User: An arginine on a helix of the target, a Bacteroidota arsenate reductase, sits among both charged and oily neighbours. What does an antibody Fv need to fit this site?

The target sequence: MITIYHNNRCSKSRSGLEIVENSGKPFEVKKYLEDVPSEEELKNIISLLKIEPIELVRKNEVIWKENYKGKVLSDAEIISAMIQNPKLIERPIVVNGNQAIIGRPQEKILEIL

The starting Fv: VH: QVQLVQSGAEVKKPGASVKVSCKASGYTATSRDNHWVRQAPGQGLEYMGWIFGLNGDTNYAQKFQGRVTMTRDTSISTVYMEVRRLRSDDTAVYYCATGPIIGAVWGQGTLVTVSS VL: DIVMTQSPSSLSASVGDRVTITCRASQNIRDDLHWYQHEPGKAPKLLIYAASYLHGGVTSRFSGSGSGTDFTLTISTLQPEDFATYYCLQDEEEPATFGGGTKVDIK

Predicted structure:
Amino acid sequence: MITIYHNNRCSKSRSGLEIVENSGKPFEVKKYLEDVPSEEELKNIISLLKIEPIELVRKNEVIWKENYKGKVLSDAEIISAMIQNPKLIERPIVVNGNQAIIGRPQEKILEIL
Amino acid sequence: QVQLVQSGAEVKKPGASVKVSCKASGYTATSRDNHWVRQAPGQGLEYMGWIFGLNGDTNYAQKFQGRVTMTRDTSISTVYMEVRRLRSDDTAVYYCATGPIIGAVWGQGTLVTVSS
Amino acid sequence: DIVMTQSPSSLSASVGDRVTITCRASQNIRDDLHWYQHEPGKAPKLLIYAASYLHGGVTSRFSGSGSGTDFTLTISTLQPEDFATYYCLQDEEEPATFGGGTKVDIK
């Protein structure tokens, strides 16, 4: 089962959705700005991505720069920041079973389909 | 192998509307982003907005919000860009372009002249 | 909207010269900056995408560099066919925005 965490206002997220749709495989779309992932869900995503939580953060967001930049933050605090401010979450994220990838560049999505 | 072919030049009066077509050919026809860019005489390129081929969603630059409508007809691999309530400063060459890398392929351009 | 400031607005150079054009973003756009060549009467042409990647079929005389807010397009050895106006475009934040253009005239 494929899940894409999608923001339609992001060109790379739209391209990722196109790739997933064209695969012909069953998938669901999670509009993570409207249906925010739980802490457990986000931790699982980060684990599948094999990255540190800070690597999933969009650090150029005003929210990040004004409220978090320059602070020493634990992994738990970084995850909490993304849950409280889902715009901070990098996109698109594609999960297929026990594999996940950030679709940047979007062609990387093909690696897990 | 994607090609974009636009409709021909148009002459319009102020207050009228214009609808420019952009027909795509290739295996990924209207499933891609389609972007619109214009250039008024003596001016630089100006970004207008996009339509997403997969679901028909649109986004417009603030200057064009409320006057521009982009639509698609997937049965003929064509997207449309309409500007309403034309003014003389809407005189420009209008281009469609592919995404997600904006402008990997461009249409040939459509001159729209708005004069009384 | 993100303001893209190109400089110079125009320049004159001779065939064989090395030409550099700069583009500055009003805020960090990572590497989401693209360069285009535009000749009057023709469609624009993508040269460089994502700050530094040469688009397929584009001559390697063109190169791009930079990240964050400051970006450069370089033409290593100017040729007669390089007479055009060059534009940067950012698409990190919607709406995408063009720089004002740099007209390159050949002496």

Reply: That arginine is R14, and it starts out salt-bridged to heavy-chain D33 and light-chain E94. Numbering runs sequentially along each chain. Every structure and outcome here reflects a prediction model's reading of the interface rather than a measurement. Each trial is compared with the template, the best design so far.

User: The first trial is light-chain E92H. The glutamate only grazes target R58 and N60. Does it matter?

Reply: Predicted affinity is about the same. Histidine stays just as peripheral, which probably explains why. The template stands.

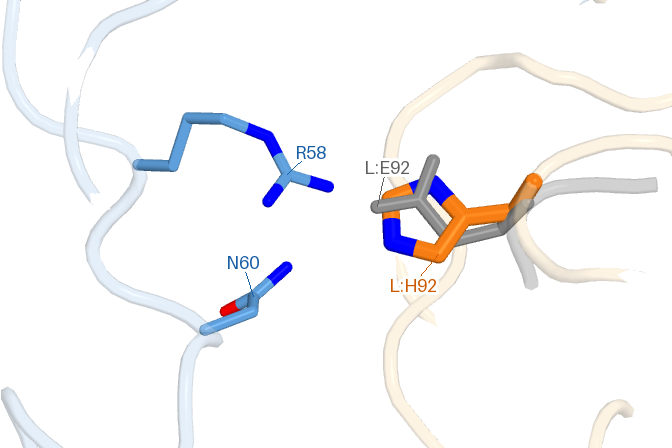
Light-chain E92H near target R58 and N60, with the old side chain gray, the new one orange and target residues blue. These views use one predicted model apiece and draw its polar contacts as dashes; only those that persist from model to model count as bonds in the text.

User: What about light-chain R30N + E92Q + E94D? R30 pairs with target E90 but lies near the like charges of R58, R91 and R104. E92 is peripheral, and E94 bridges to target R9 and R14.

Reply: The combination underperforms in silico and is dropped. All the new side chains make only glancing contact. Losing the salt bridges may outweigh any relief from repulsion, though no single substitution can be blamed.

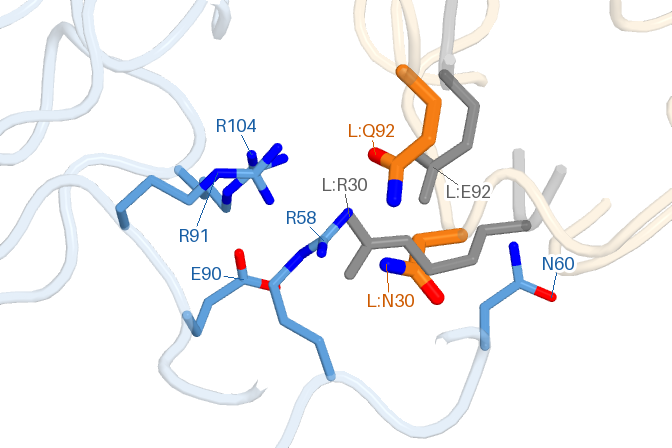
Light-chain R30N and E92Q with target R58, N60, E90, R91 and R104.

User: Light-chain N28 rests against target N60. What does N28A do?

Reply: The predicted effect is neutral, so N28 stays. Alanine hardly reaches N60, suggesting that the original contact contributes little.

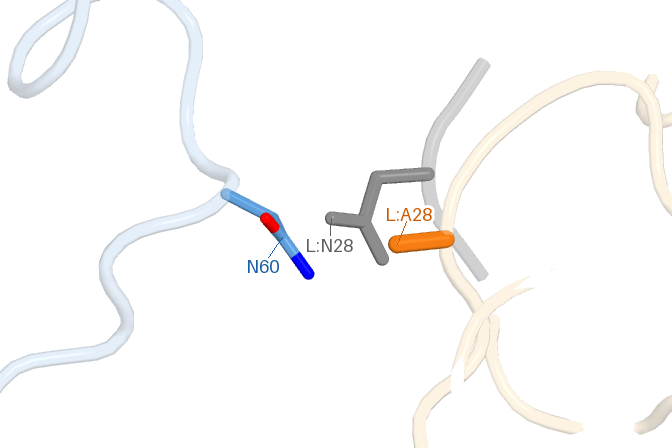
Light-chain N28A beside target N60.

User: Next is heavy-chain N59W + P100L with light-chain R30Y. N59 skims target R9, P100 skims S15 and Q106, and R30 has its E90 salt bridge.

Reply: The modelled interface is about as good as before, and the template is kept. L100 lies against target S15 and I19, with backbone hydrogen bonds to S15 and Q106. W59 remains marginal, and Y30 gives up the salt bridge. Gains and losses may cancel.

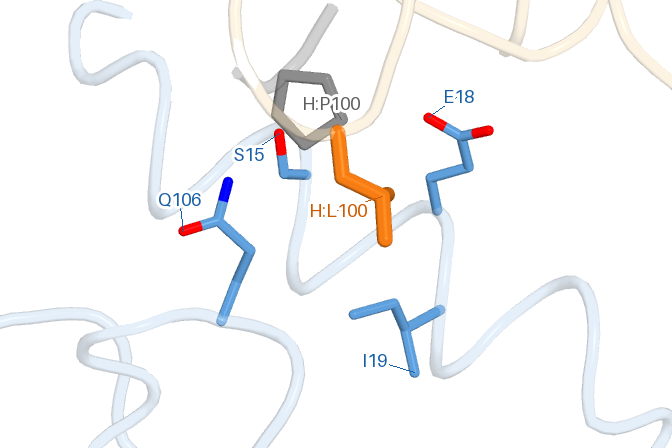
Heavy-chain P100L with target S15, E18, I19 and Q106.

User: And heavy-chain F52I + L54H with light-chain E94D? F52 covers target R14 and L17, L54 touches L17, and E94 pairs with R9 and R14.

Reply: This performs on a par with the template in silico and does not replace it. I52 still meets R14, but the L17 contacts, the E94 salt bridges and the heavy-chain hydrogen bonds to target N8 disappear. The contacts don't explain why this costs so little.

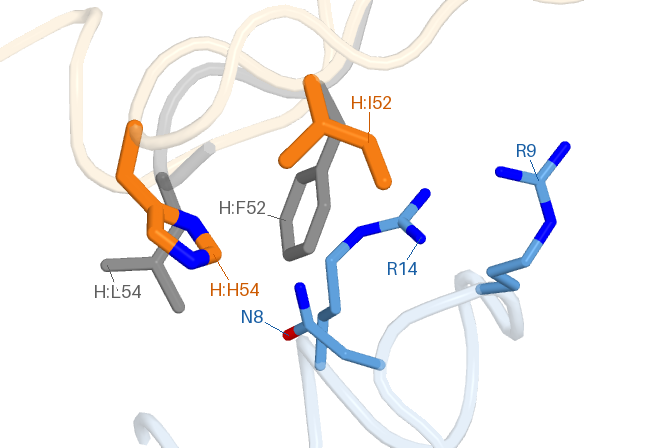
Heavy-chain F52I and L54H with target N8, R9 and R14.

User: Light-chain D91 just brushes target S11. How does D91T fare?

Reply: Predicted binding is essentially unchanged. Threonine brushes S11 too, so neither residue seems to do much in this pose. D91 remains.

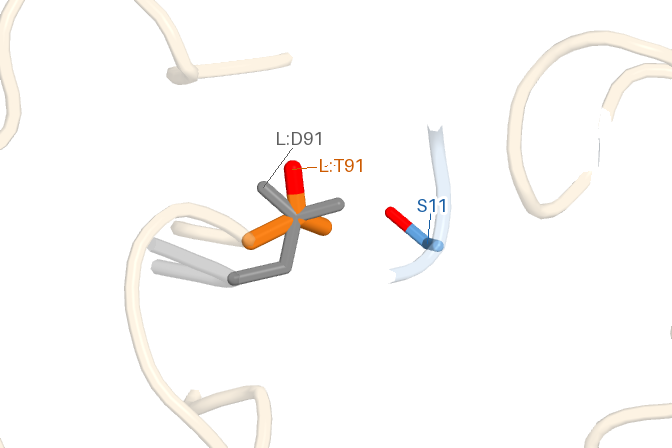
Light-chain D91T beside target S11.

User: What happens with light-chain R30Y + D32W? The old residues form salt bridges to target E90 and K12, respectively.

Reply: The pair is predicted to weaken binding and is set aside. Tryptophan lies against target K12, R104 and P105, while tyrosine skims K59 and N60. R30Y was tolerated in another combination, so suspicion falls on D32W: bulk may be a poor replacement for an acid beside a lysine. That substitution is not isolated, however.

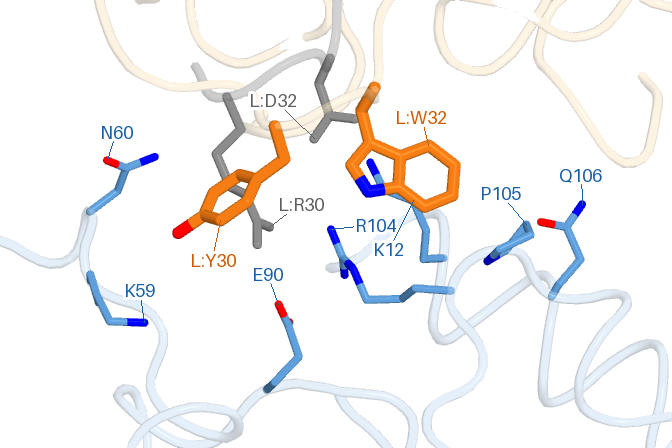
Light-chain R30Y and D32W with target K12, K59, N60, E90, R104, P105 and Q106.

User: Heavy-chain N55 hydrogen-bonds to target N8. What does N55P do?

Reply: Predicted affinity increases, and this becomes the template. Proline makes no lasting target contact, and heavy-chain L54 leaves target L17. In the neighbouring loop, though, heavy-chain A29 now rests against target E21 and T30 hydrogen-bonds to it. Proline restricts the backbone, so it may help indirectly by changing how the loops sit.

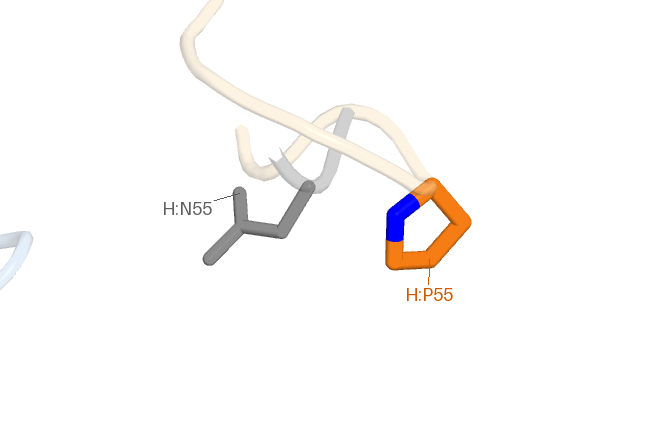
Heavy-chain N55P, with no target residue close enough to be drawn.

User: Then comes heavy-chain H35D, where the histidine lies at the edge of contact with target R14.

Reply: The modelled interface deteriorates, so H35 stays. Aspartate does form a salt bridge with R14, but the pose shifts. Heavy-chain T30 and S31 lose hydrogen bonds to target E21, and S31 leaves L17. The new charge pair apparently costs more in fit than it returns.

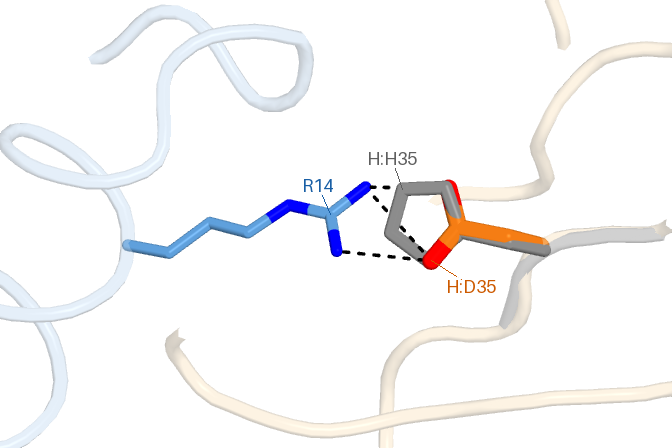
Heavy-chain H35D beside target R14.

User: How about heavy-chain D33N with light-chain Y49K? D33 salt-bridges target R14, and Y49, a framework residue, lies against P105 and E107.

Reply: The predicted effect is negative, and neither is kept. N33 hydrogen-bonds to R14 and, through the backbone, to target E18, but cannot pair charges. K49 has no stable contact, and light-chain Y53 comes away from P105. Either substitution could be responsible.

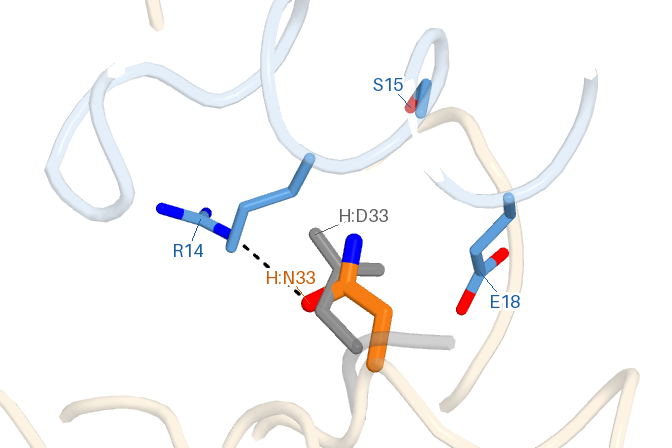
Heavy-chain D33N with target R14, S15 and E18.

User: In this template, heavy-chain F52 touches target N8, R14 and L17. What does F52Y change?

Reply: It underperforms in silico, so phenylalanine remains. Tyrosine keeps N8 and R14 but loses L17, and heavy-chain A29 and T30 let go of target E21. Isoleucine was tolerated here in an earlier combination, so the trouble may be accommodating the added hydroxyl.

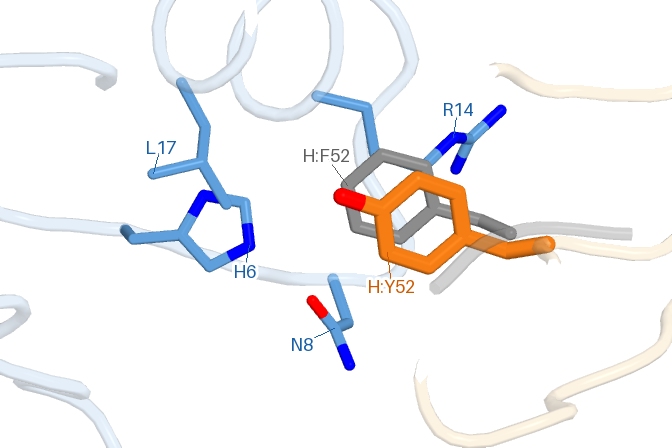
Heavy-chain F52Y with target H6, N8, R14 and L17.

User: Heavy-chain S31 sits against target L17 and hydrogen-bonds to E21 through both backbone and side chain. What about S31G?

Reply: Predicted affinity decreases, and the template holds. Glycine has no persistent contact, and the adjacent A29 and T30 lose target E21 as well. Without a side chain here, the loop may be too flexible or poorly seated on the helix.

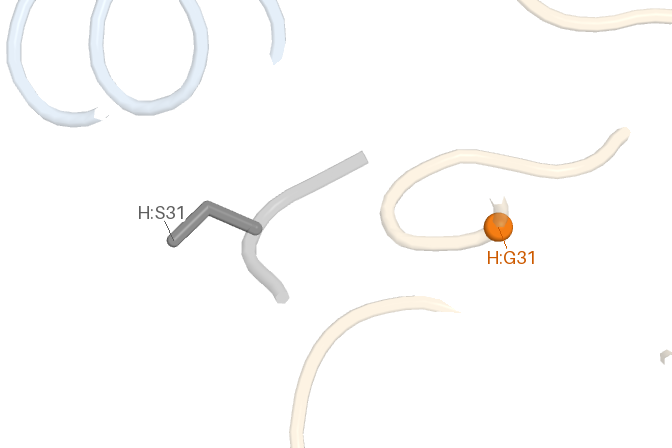
Heavy-chain S31G, with no target residue near enough to be drawn.

User: Now light-chain N28D + E93Y. N28 touches target N60 and makes a backbone hydrogen bond to it, while E93 has no regular partner.

Reply: Together they are predicted to strengthen binding, and both enter the template. D28 lies against N60 and hydrogen-bonds to it, while Y93 just reaches it. Aspartate may be a better hydrogen-bond acceptor here, but the credit cannot be divided between the substitutions.

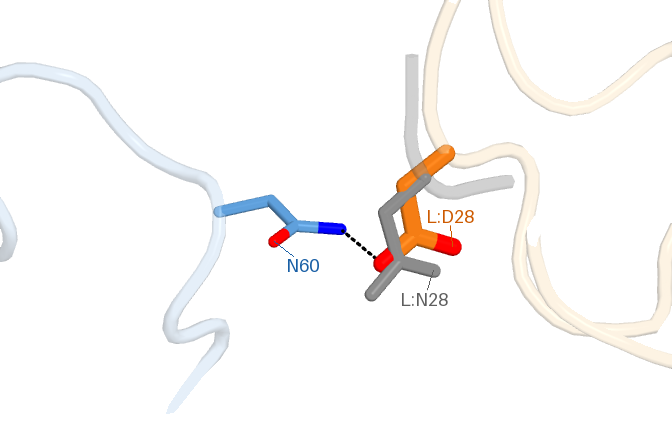
Light-chain N28D beside target N60.

User: What of heavy-chain T30S with light-chain E94D + A96F? T30 hydrogen-bonds to target E21, E94 bridges to R9 and R14, and A96 makes no consistent contact.

Reply: The modelled interface improves, and all of them are carried forward. S30 preserves the E21 hydrogen bonds, D94 pairs with R9 alone, and F96 reaches target S11. Heavy-chain P100 and I101 also settle against target E18 and E107, respectively. The ring may fill an empty space, though its effect is not isolated. E94D has now appeared in losing, neutral and winning combinations, so its own value is unclear.

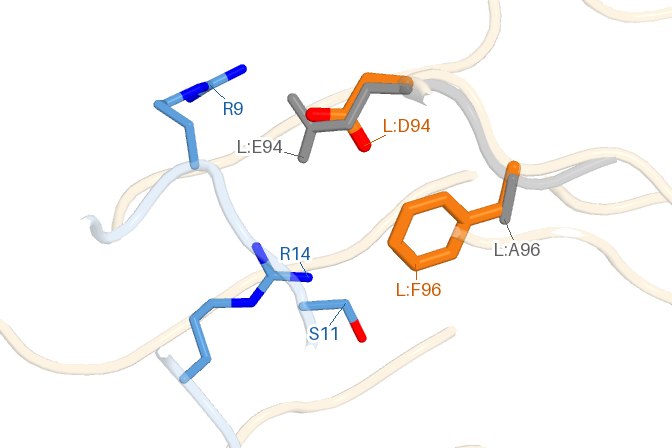
Light-chain E94D and A96F with target R9, S11 and R14.

User: Heavy-chain P100 now lies against target E18 and I19, with backbone hydrogen bonds to S15 and Q106. How does P100D do?

Reply: The predicted effect is negative, so proline stays. The backbone bonds survive, but aspartate puts its charge near E18, and heavy-chain I101 loses target E107. Repulsion is the likely cause, consistent with uncharged leucine being tolerated in an earlier combination.

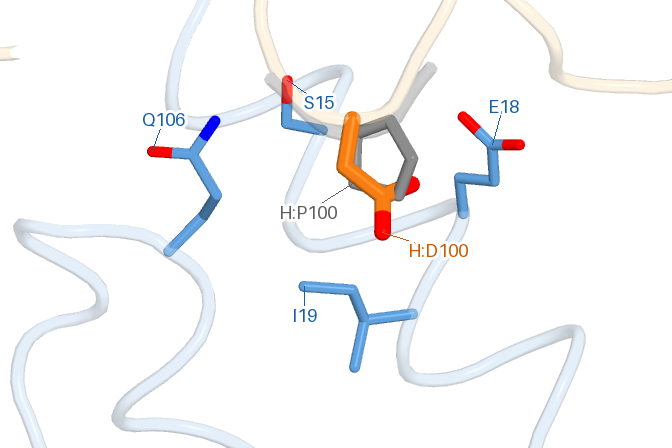
Heavy-chain P100D with target S15, E18, I19 and Q106.

User: And heavy-chain S31A, at the serine that touches target L17 and hydrogen-bonds to E21?

Reply: Predicted affinity holds about level, and the template keeps serine. Alanine retains the L17 contact and the backbone bond to E21, losing only the side-chain bond. Set beside glycine, this suggests that having a small side chain matters more than having a hydroxyl.

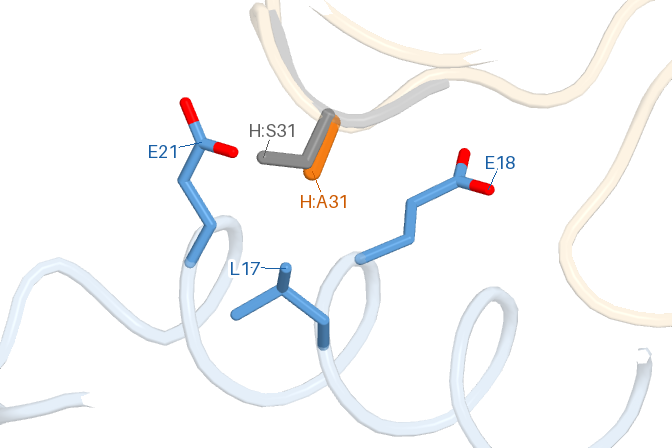
Heavy-chain S31A with target L17, E18 and E21.

User: What does light-chain Y49K do alone? The tyrosine lies against target P105 and E107 and now hydrogen-bonds to E107.

Reply: It is predicted to weaken binding and is not adopted. Lysine forms a salt bridge with E107 but loses P105. An exposed charge pair probably cannot make up for an aromatic ring lying against proline.

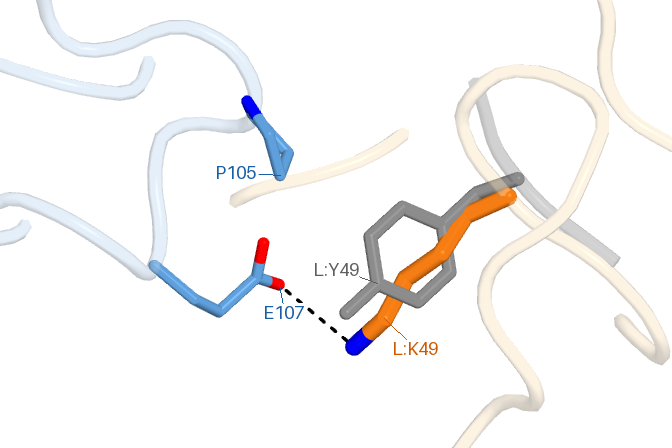
Light-chain Y49K with target P105 and E107.

User: Which design is best overall?

Reply: It carries heavy-chain T30S + N55P and light-chain N28D + E93Y + E94D + A96F. It far outperforms the start in silico, and its interface is predicted with confidence.

Its sequence: VH: QVQLVQSGAEVKKPGASVKVSCKASGYTASSRDNHWVRQAPGQGLEYMGWIFGLPGDTNYAQKFQGRVTMTRDTSISTVYMEVRRLRSDDTAVYYCATGPIIGAVWGQGTLVTVSS VL: DIVMTQSPSSLSASVGDRVTITCRASQDIRDDLHWYQHEPGKAPKLLIYAASYLHGGVTSRFSGSGSGTDFTLTISTLQPEDFATYYCLQDEYDPFTFGGGTKVDIK

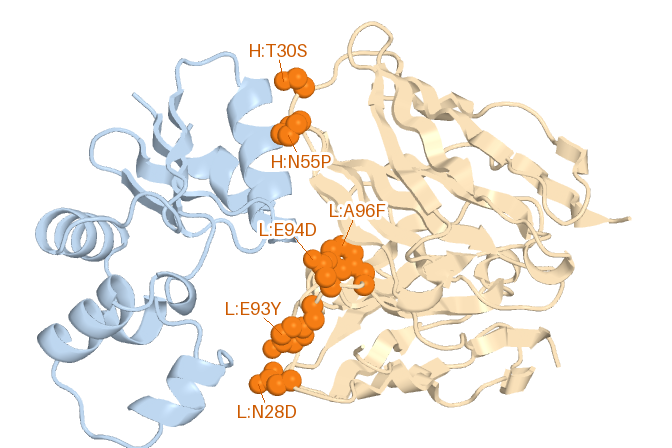
The whole final complex, with the target pale blue, the binder pale orange and side chains that differ from the start as orange spheres.

User: So what does this target want from a binder?

Reply: The predictions favor a heavy chain seated closely along the helix running from target R14 to E21. Heavy-chain D33 supplies an acid for R14, with W50 and F52 providing hydrophobic cover. Small side chains at heavy-chain 30 and 31 sit against the helix and hydrogen-bond to E21, apparently helped from a distance by P55. Heavy-chain 100 suits a nonpolar residue beside target E18 and I19.

On the light chain, the favored design offers acids to the basic patch: D32 to target K12 and R104, D91 to K12, and D94 to R9. Light-chain D28 meets target N60, F96 meets S11, and the aromatic Y49 covers P105 and E107.

The predictions argue against glycine at heavy-chain 31, tyrosine at 52, aspartate at 35 or 100, and lysine at light-chain 49. Combinations that strip the charge from heavy-chain D33 or light-chain D32 also fare poorly. Above all, they warn against gaining a salt bridge at the expense of the surrounding fit.